Student: What surface of the target, a HicB family antitoxin from Lactobacillaceae, does this antibody Fv cover?
Target: MVEKKSGNIALRIDPELHEKITRLAAADQRSVNSYITKVLEKNVENSSFEDRQFVGTTVPGRKINDKNGLVDVSGIYYRYLIEDNQKVDKTANYVILEASGNVLTLRKIEETN
Starting design: VH: EVKLVESGGGLVKLGGSLKLSCAASGFTFSEYSMSWVRQTPEKRLELVAAISPDGRLSYYPDTVKGLFTISRDNAKNTLYLQMSRLKSEDTALYYCTRMMGPPDDDDGKEYWGQGTSVTVSS VL: DIVLTQSTSSLSASLGDRVTITCRASQDIEGLLSWYQQRPDGTVKLLIYYAKKLASGVPSRFSGSGSGTDYSLTITNLEQEDIATYFCQQRFVGKRPTFGGGTKLEIK

In silico complex, binder last:
């Protein structure tokens, strides 16, 4: 049984990294603590090596559920956004444009020759 | 009728390699995510690999990452699992599965093969 | 990873009985839970998905319930063909799918 952890962590980092994190937090309109928490949360939730491989993966439109907002990619469910907020076309294929946390941005593939 | 037929299992020595195959028929293979699930001698079920419909994205748990490789040949309707550096804990019955999509589509249609047995001996 | 606990590993019941098998998740999985039947010959079939929805071709005497972390599978009017091991599985958003340890159902 693991003891319950406090929400406080003492962190020692290189002064140059501290300065960079401070600038990035300010640019994101966050405190340093909030920025670090955001980065940690993103990395903890996203534990797969293959995150960078999402871009370019195709998903059939019938695998996108527009009622519950889920899409199946490699047997893992993700949430999604359609580029330009378009409706899901179940007869089309989609390409993953980007992944941020558990949310994938999808673009409809138009058949052209 | 959906069919998934696994093959390629057998007895293999520690540190050896083995390639499993799963022949699929009765559906449009390239439209579905596929997976390999194993059942250990202790009867526990574990997902060991999954692959997207186009074959470009694969998932592995940490226990087999770097040791197992899932792949598919959509022209031949065949799913593969390449296993290397096999350990005793890899002894299991290996099932090929056609994974169900998100709920509320034509859901409730997930299929498992009969499995192929892999025994890793010293 | 999300751990699924089936607290009962083996269960004996009589034909015609009503049995309930439980599955507890280590976190809220928002109903993204399925139940599988593994028969003694090793065949595996999906019974219930999305906690409560009956899979195609599954008899209505099977039903699922629960939400959050606590889920159950109920079999009414138990039949000989229901002798099997029952597994729960979660597919929560962004998590790798995991299975419960199984509950073996036997006829006494």

Tutor: Mostly strands and loops from R62 to R79, with N102 and a helical patch around F54. Numbering is sequential along each chain; binder residues are marked VH or VL, and the rest are the target's. All structures and outcomes here are model predictions, with no binding measured. Each step is compared with the template, the best design so far.

Student: What does R to L at VL position 91 do?

Tutor: The arginine forms a salt bridge with D72, and both hydrogen-bonds to and lies against G75 and Y77. Leucine is predicted to diminish binding. The variant has no reliable pose, but leucine cannot supply those side-chain polar bonds.

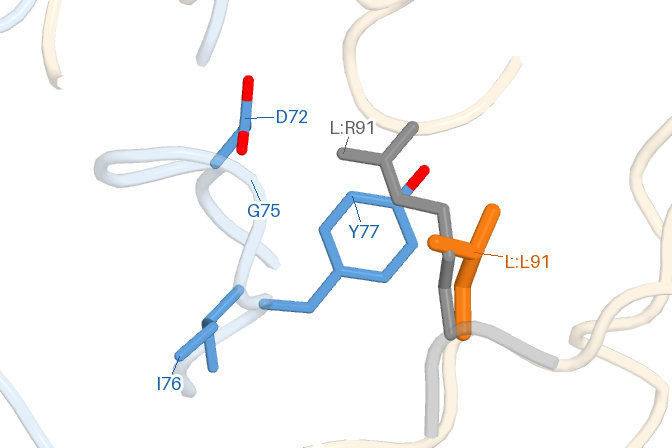
R to L at VL position 91 near target D72, G75 and Y77, with the old side chain gray, the new one orange and target residues blue. In every panel, a dashed line is a polar contact in that particular model; the description keeps to bonds found in a majority of the models.

Student: And L to N at VH position 57, with M to R at VH position 100?

Tutor: The leucine rests on E50, Q53, F54 and S74, bonding to S74 through its backbone; the methionine grazes D72 and Y77. Predicted binding is essentially unchanged. The asparagine hydrogen-bonds to Q53 and S74, and the arginine to Y77, perhaps only offsetting lost packing.

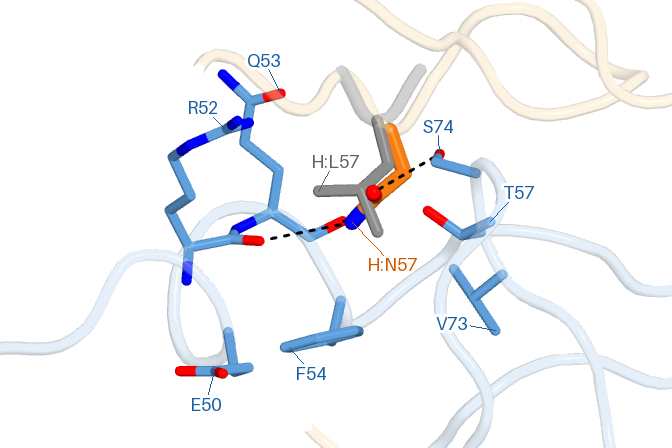
L to N at VH position 57, with target Q53, F54, T57 and S74.

Student: What about L to E at VH position 57 alone?

Tutor: This replaces the same leucine on the helical patch, and the score is about level. Glutamate still contacts Q53 and F54, reaches T57 and adds a hydrogen bond to S74. The site seems to accept polar and nonpolar side chains alike.

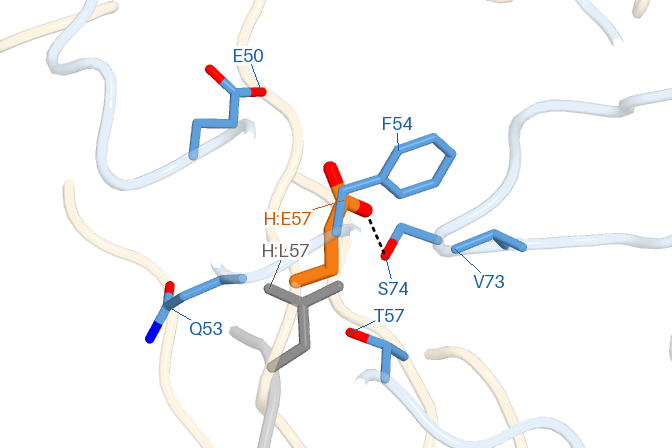
L to E at VH position 57, with target Q53, F54, T57 and S74.

Student: How does D to L at VH position 104 fare?

Tutor: The aspartate only brushes N65 and N68. The variant is neither a better nor a poorer predicted binder. Leucine leans on K67, apparently too peripheral a contact to matter.

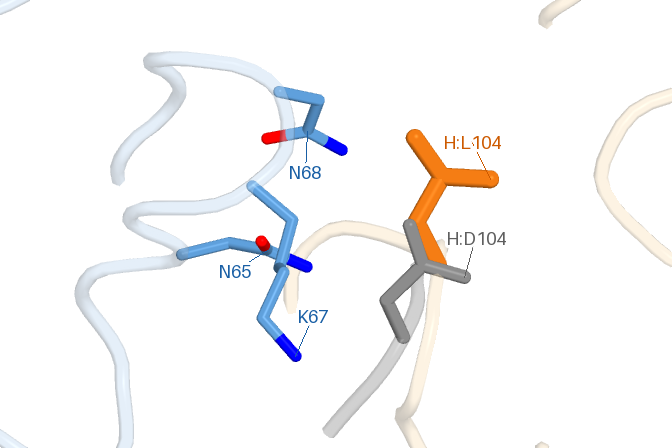
D to L at VH position 104, with target N65, K67 and N68.

Student: Suppose we take G to L at VL position 94.

Tutor: The glycine makes a backbone-to-backbone hydrogen bond with Y77. Predicted binding is reduced, and no dependable pose emerges. Such close main-chain pairing may leave no room for leucine, or need a conformation that favors glycine.

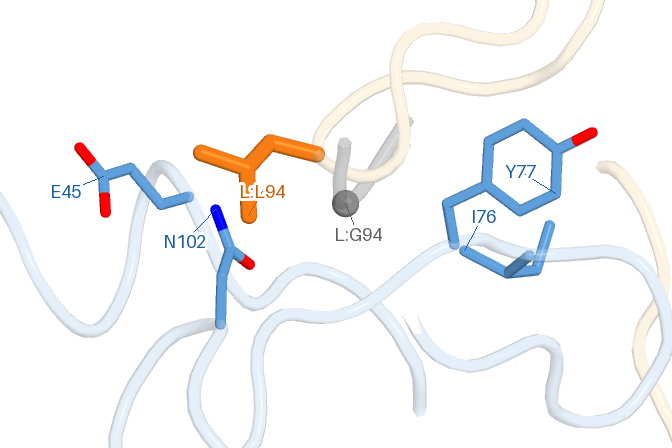
G to L at VL position 94, with target I76, Y77 and N102.

Student: What happens with M to H at VH position 100?

Tutor: The methionine has only glancing contact with D72 and Y77. Histidine makes little difference by the score, though its pose is too uncertain to interpret. The starting design is still the template.

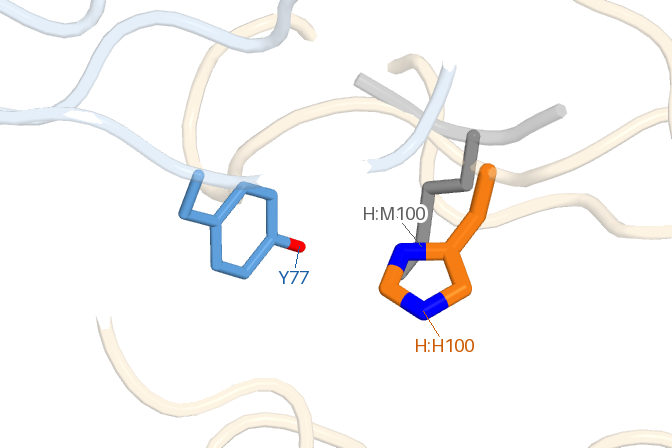
M to H at VH position 100, with target Y77.

Student: And D to Q at VH position 104?

Tutor: Again, the aspartate sits at the fringe of N65 and N68. This variant is inferior by the score and has no trustworthy pose. Lost charge is an unconvincing reason, since leucine is tolerated; the contacts do not explain it.

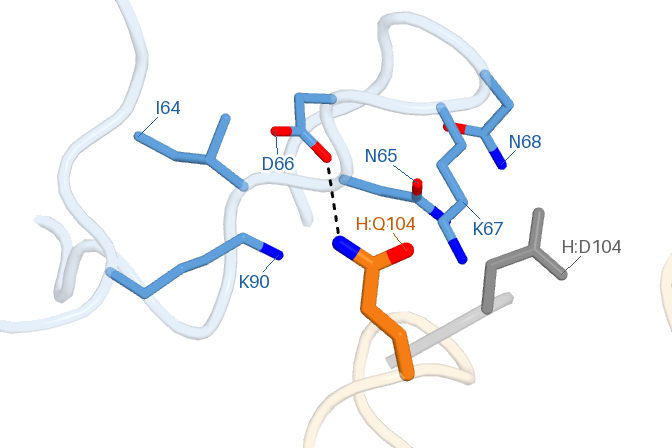
D to Q at VH position 104, with target N65, K67 and N68.

Student: What about S to F at VH position 52, with R to K at VL position 96?

Tutor: The serine nestles against S74, bonding to it through its backbone, while the arginine hardly meets I76. The pair gives a poorer predicted binder, with an uncertain pose. Phenylalanine may crowd S74, but either replacement could be responsible.

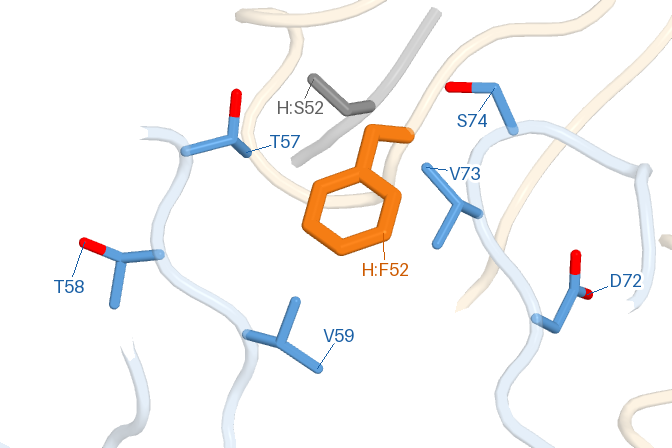
S to F at VH position 52, with target D72, V73 and S74.

Student: What does P to D at VH position 103 do?

Tutor: The proline lies on Y77, and its backbone hydrogen-bonds to N65 and N68. Aspartate is predicted to boost binding, so this becomes the template. It forms a salt bridge with K63, and new backbone bonds join VH E31 to K63, VH M100 to Y77 and VH P102 to N65, although VH D54 loses its bond to T58. Both the charge pairing and the resettled loop may contribute.

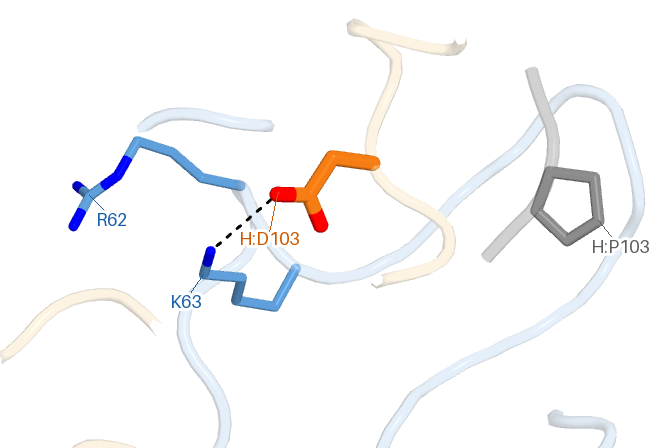
P to D at VH position 103, with target R62 and K63.

Student: And P to N at VH position 102, with P to A at VL position 97?

Tutor: The VH proline fits against L70, V71, D72 and Y77, with a backbone bond to N65; the VL proline touches I76. Predicted binding is reduced, and the pose is unresolved. Losing the rings plausibly costs packing and loop rigidity, though their shares cannot be separated.

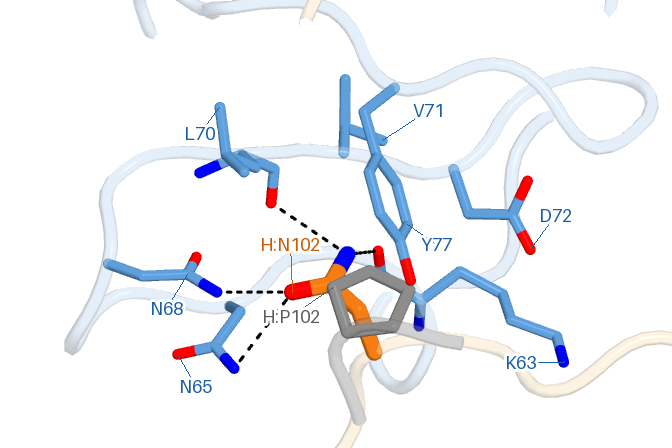
P to N at VH position 102, with target N65, L70, V71, D72 and Y77.

Student: How about S to A at VH position 58?

Tutor: The serine just skims Q53 and S74. With alanine, predicted binding stays about the same. Only a faint contact with S74 remains, so the hydroxyl seems dispensable.

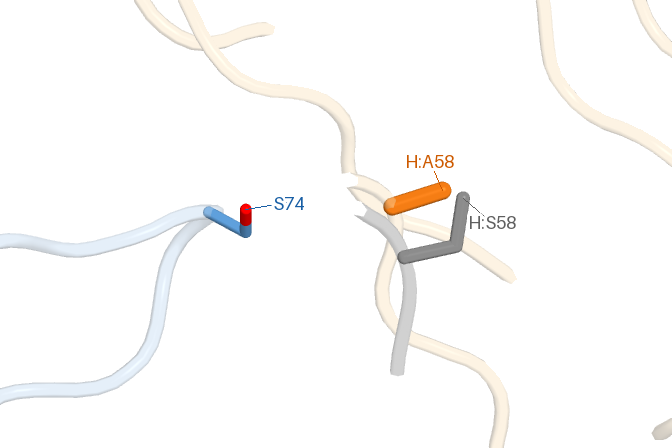
S to A at VH position 58, with target S74.

Student: What follows from V to P at VL position 93?

Tutor: The valine sits against Y77, Y78, R79 and N102. Proline is superior by the score and joins the template. It keeps Y78, R79 and N102, trades Y77 for L70, and adds a backbone hydrogen bond to N102. VL L32 also takes over from VL Y50 against L70. The ring may hold the loop in a shape that suits this strand.

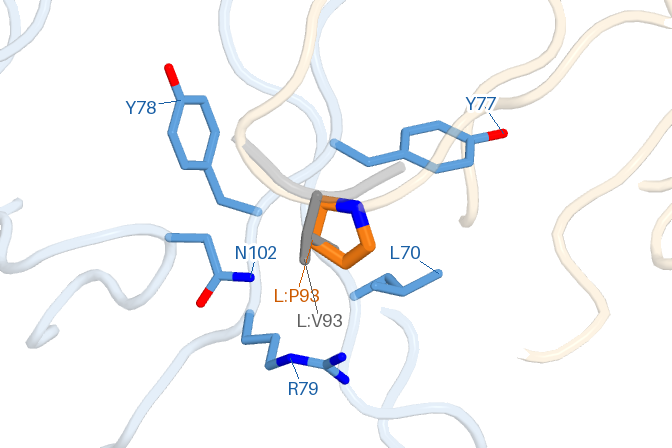
V to P at VL position 93, with target L70, Y78, R79 and N102.

Student: And next door, F to Y at VL position 92?

Tutor: The phenylalanine scarcely reaches N102. Tyrosine leaves predicted binding much as it is. It merely grazes R79 and N102, and its hydroxyl appears to find no partner.

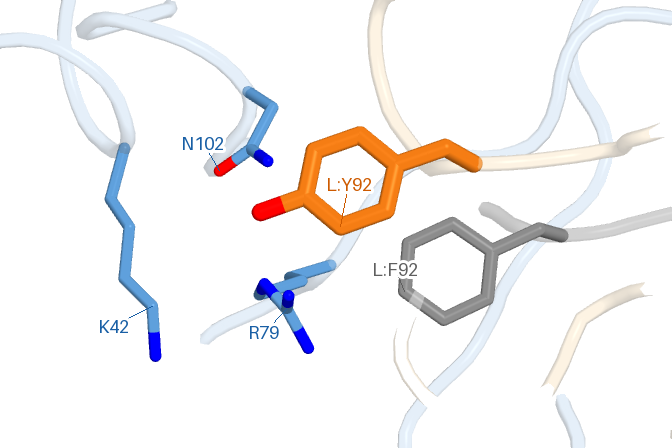
F to Y at VL position 92, with target R79 and N102.

Student: What does R to L at VL position 91 do in the current template?

Tutor: Here the arginine hydrogen-bonds to the G75 backbone and lies on Y77, without the D72 salt bridge. The variant is a far poorer predicted binder and lacks a credible pose. That suggests arginine's reach and hydrogen bonding matter even without the charge pair.

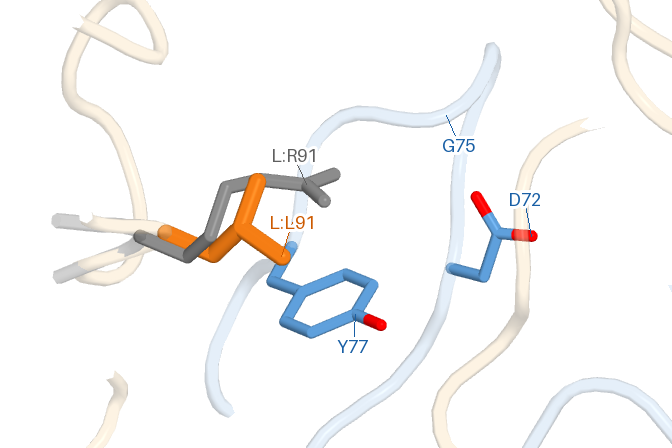
R to L at VL position 91, with target D72, G75 and Y77.

Student: What about S to T at VH position 33, with D to W at VH position 103?

Tutor: The serine hydrogen-bonds to D72, and the aspartate is salt-bridged to K63. Predicted binding is improved, and both replacements enter the template. Threonine keeps the D72 bond and adds contact with S74, tryptophan lies against K63, and VL R91 regains its salt bridge with D72. An aromatic ring can suit lysine's long, cationic side chain, but neither replacement can be credited alone. Evidently position 103 need not be acidic.

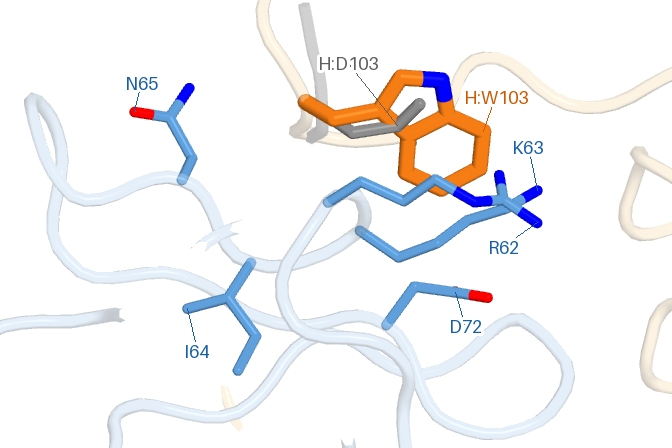
D to W at VH position 103, with target R62, K63 and N65.

Student: And E to D at VH position 31, with W to L at VH position 103?

Tutor: The glutamate forms salt bridges with R62 and K63 and a backbone bond to K63, which the tryptophan also touches. Together the replacements are predicted to diminish binding. Aspartate keeps only the backbone bond, while leucine contacts R62 and K63. The shorter acid may fall short of those charges, though losing the aromatic ring could also count.

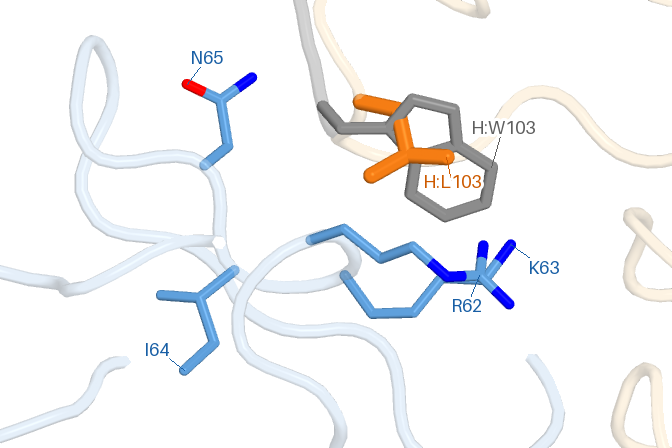
W to L at VH position 103, with target R62 and K63.

Student: Which design is best overall?

Tutor: The one carrying VH T33, VH W103 and VL P93. It is far superior to the start by the score, with a moderately confident predicted interface.
Final design: VH: EVKLVESGGGLVKLGGSLKLSCAASGFTFSEYTMSWVRQTPEKRLELVAAISPDGRLSYYPDTVKGLFTISRDNAKNTLYLQMSRLKSEDTALYYCTRMMGPWDDDDGKEYWGQGTSVTVSS VL: DIVLTQSTSSLSASLGDRVTITCRASQDIEGLLSWYQQRPDGTVKLLIYYAKKLASGVPSRFSGSGSGTDYSLTITNLEQEDIATYFCQQRFPGKRPTFGGGTKLEIK

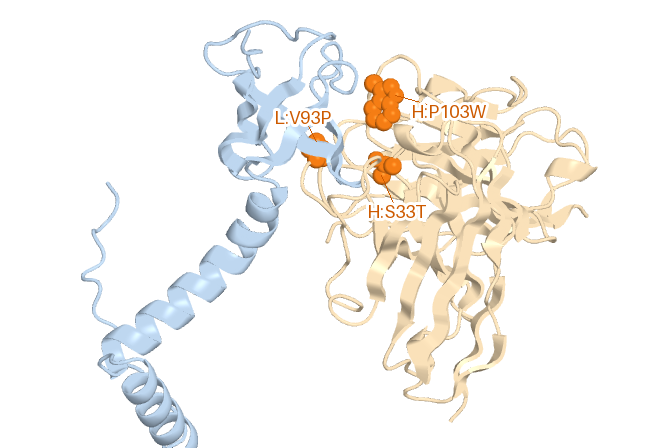
The final complex, with the target pale blue, the binder pale orange and side chains that differ from the start as orange spheres.

Student: So what does this target want from a binder?

Tutor: The predictions favor a close fit along L70 to R79: arginine at VL 91 for D72, G75 and Y77, proline at VL 93 against Y78 and N102, and glycine at VL 94 pairing with the Y77 backbone. On evidence from paired replacements, they also favor proline at VH 102, threonine at VH 33 beside D72, and a small residue at VH 52 against S74.

The basic R62 and K63 patch appears to suit glutamate at VH 31 and a partner for K63 at VH 103, either aspartate or, alongside VH T33, tryptophan. The replacements tried at VH 57, 58 and 100 and VL 92 make little predicted difference. The predictions argue against leucine at VL 91 or 94 and glutamine at VH 104, and more tentatively against bulk at VH 52, removing the prolines at VH 102 and VL 97, or shortening the acid at VH 31.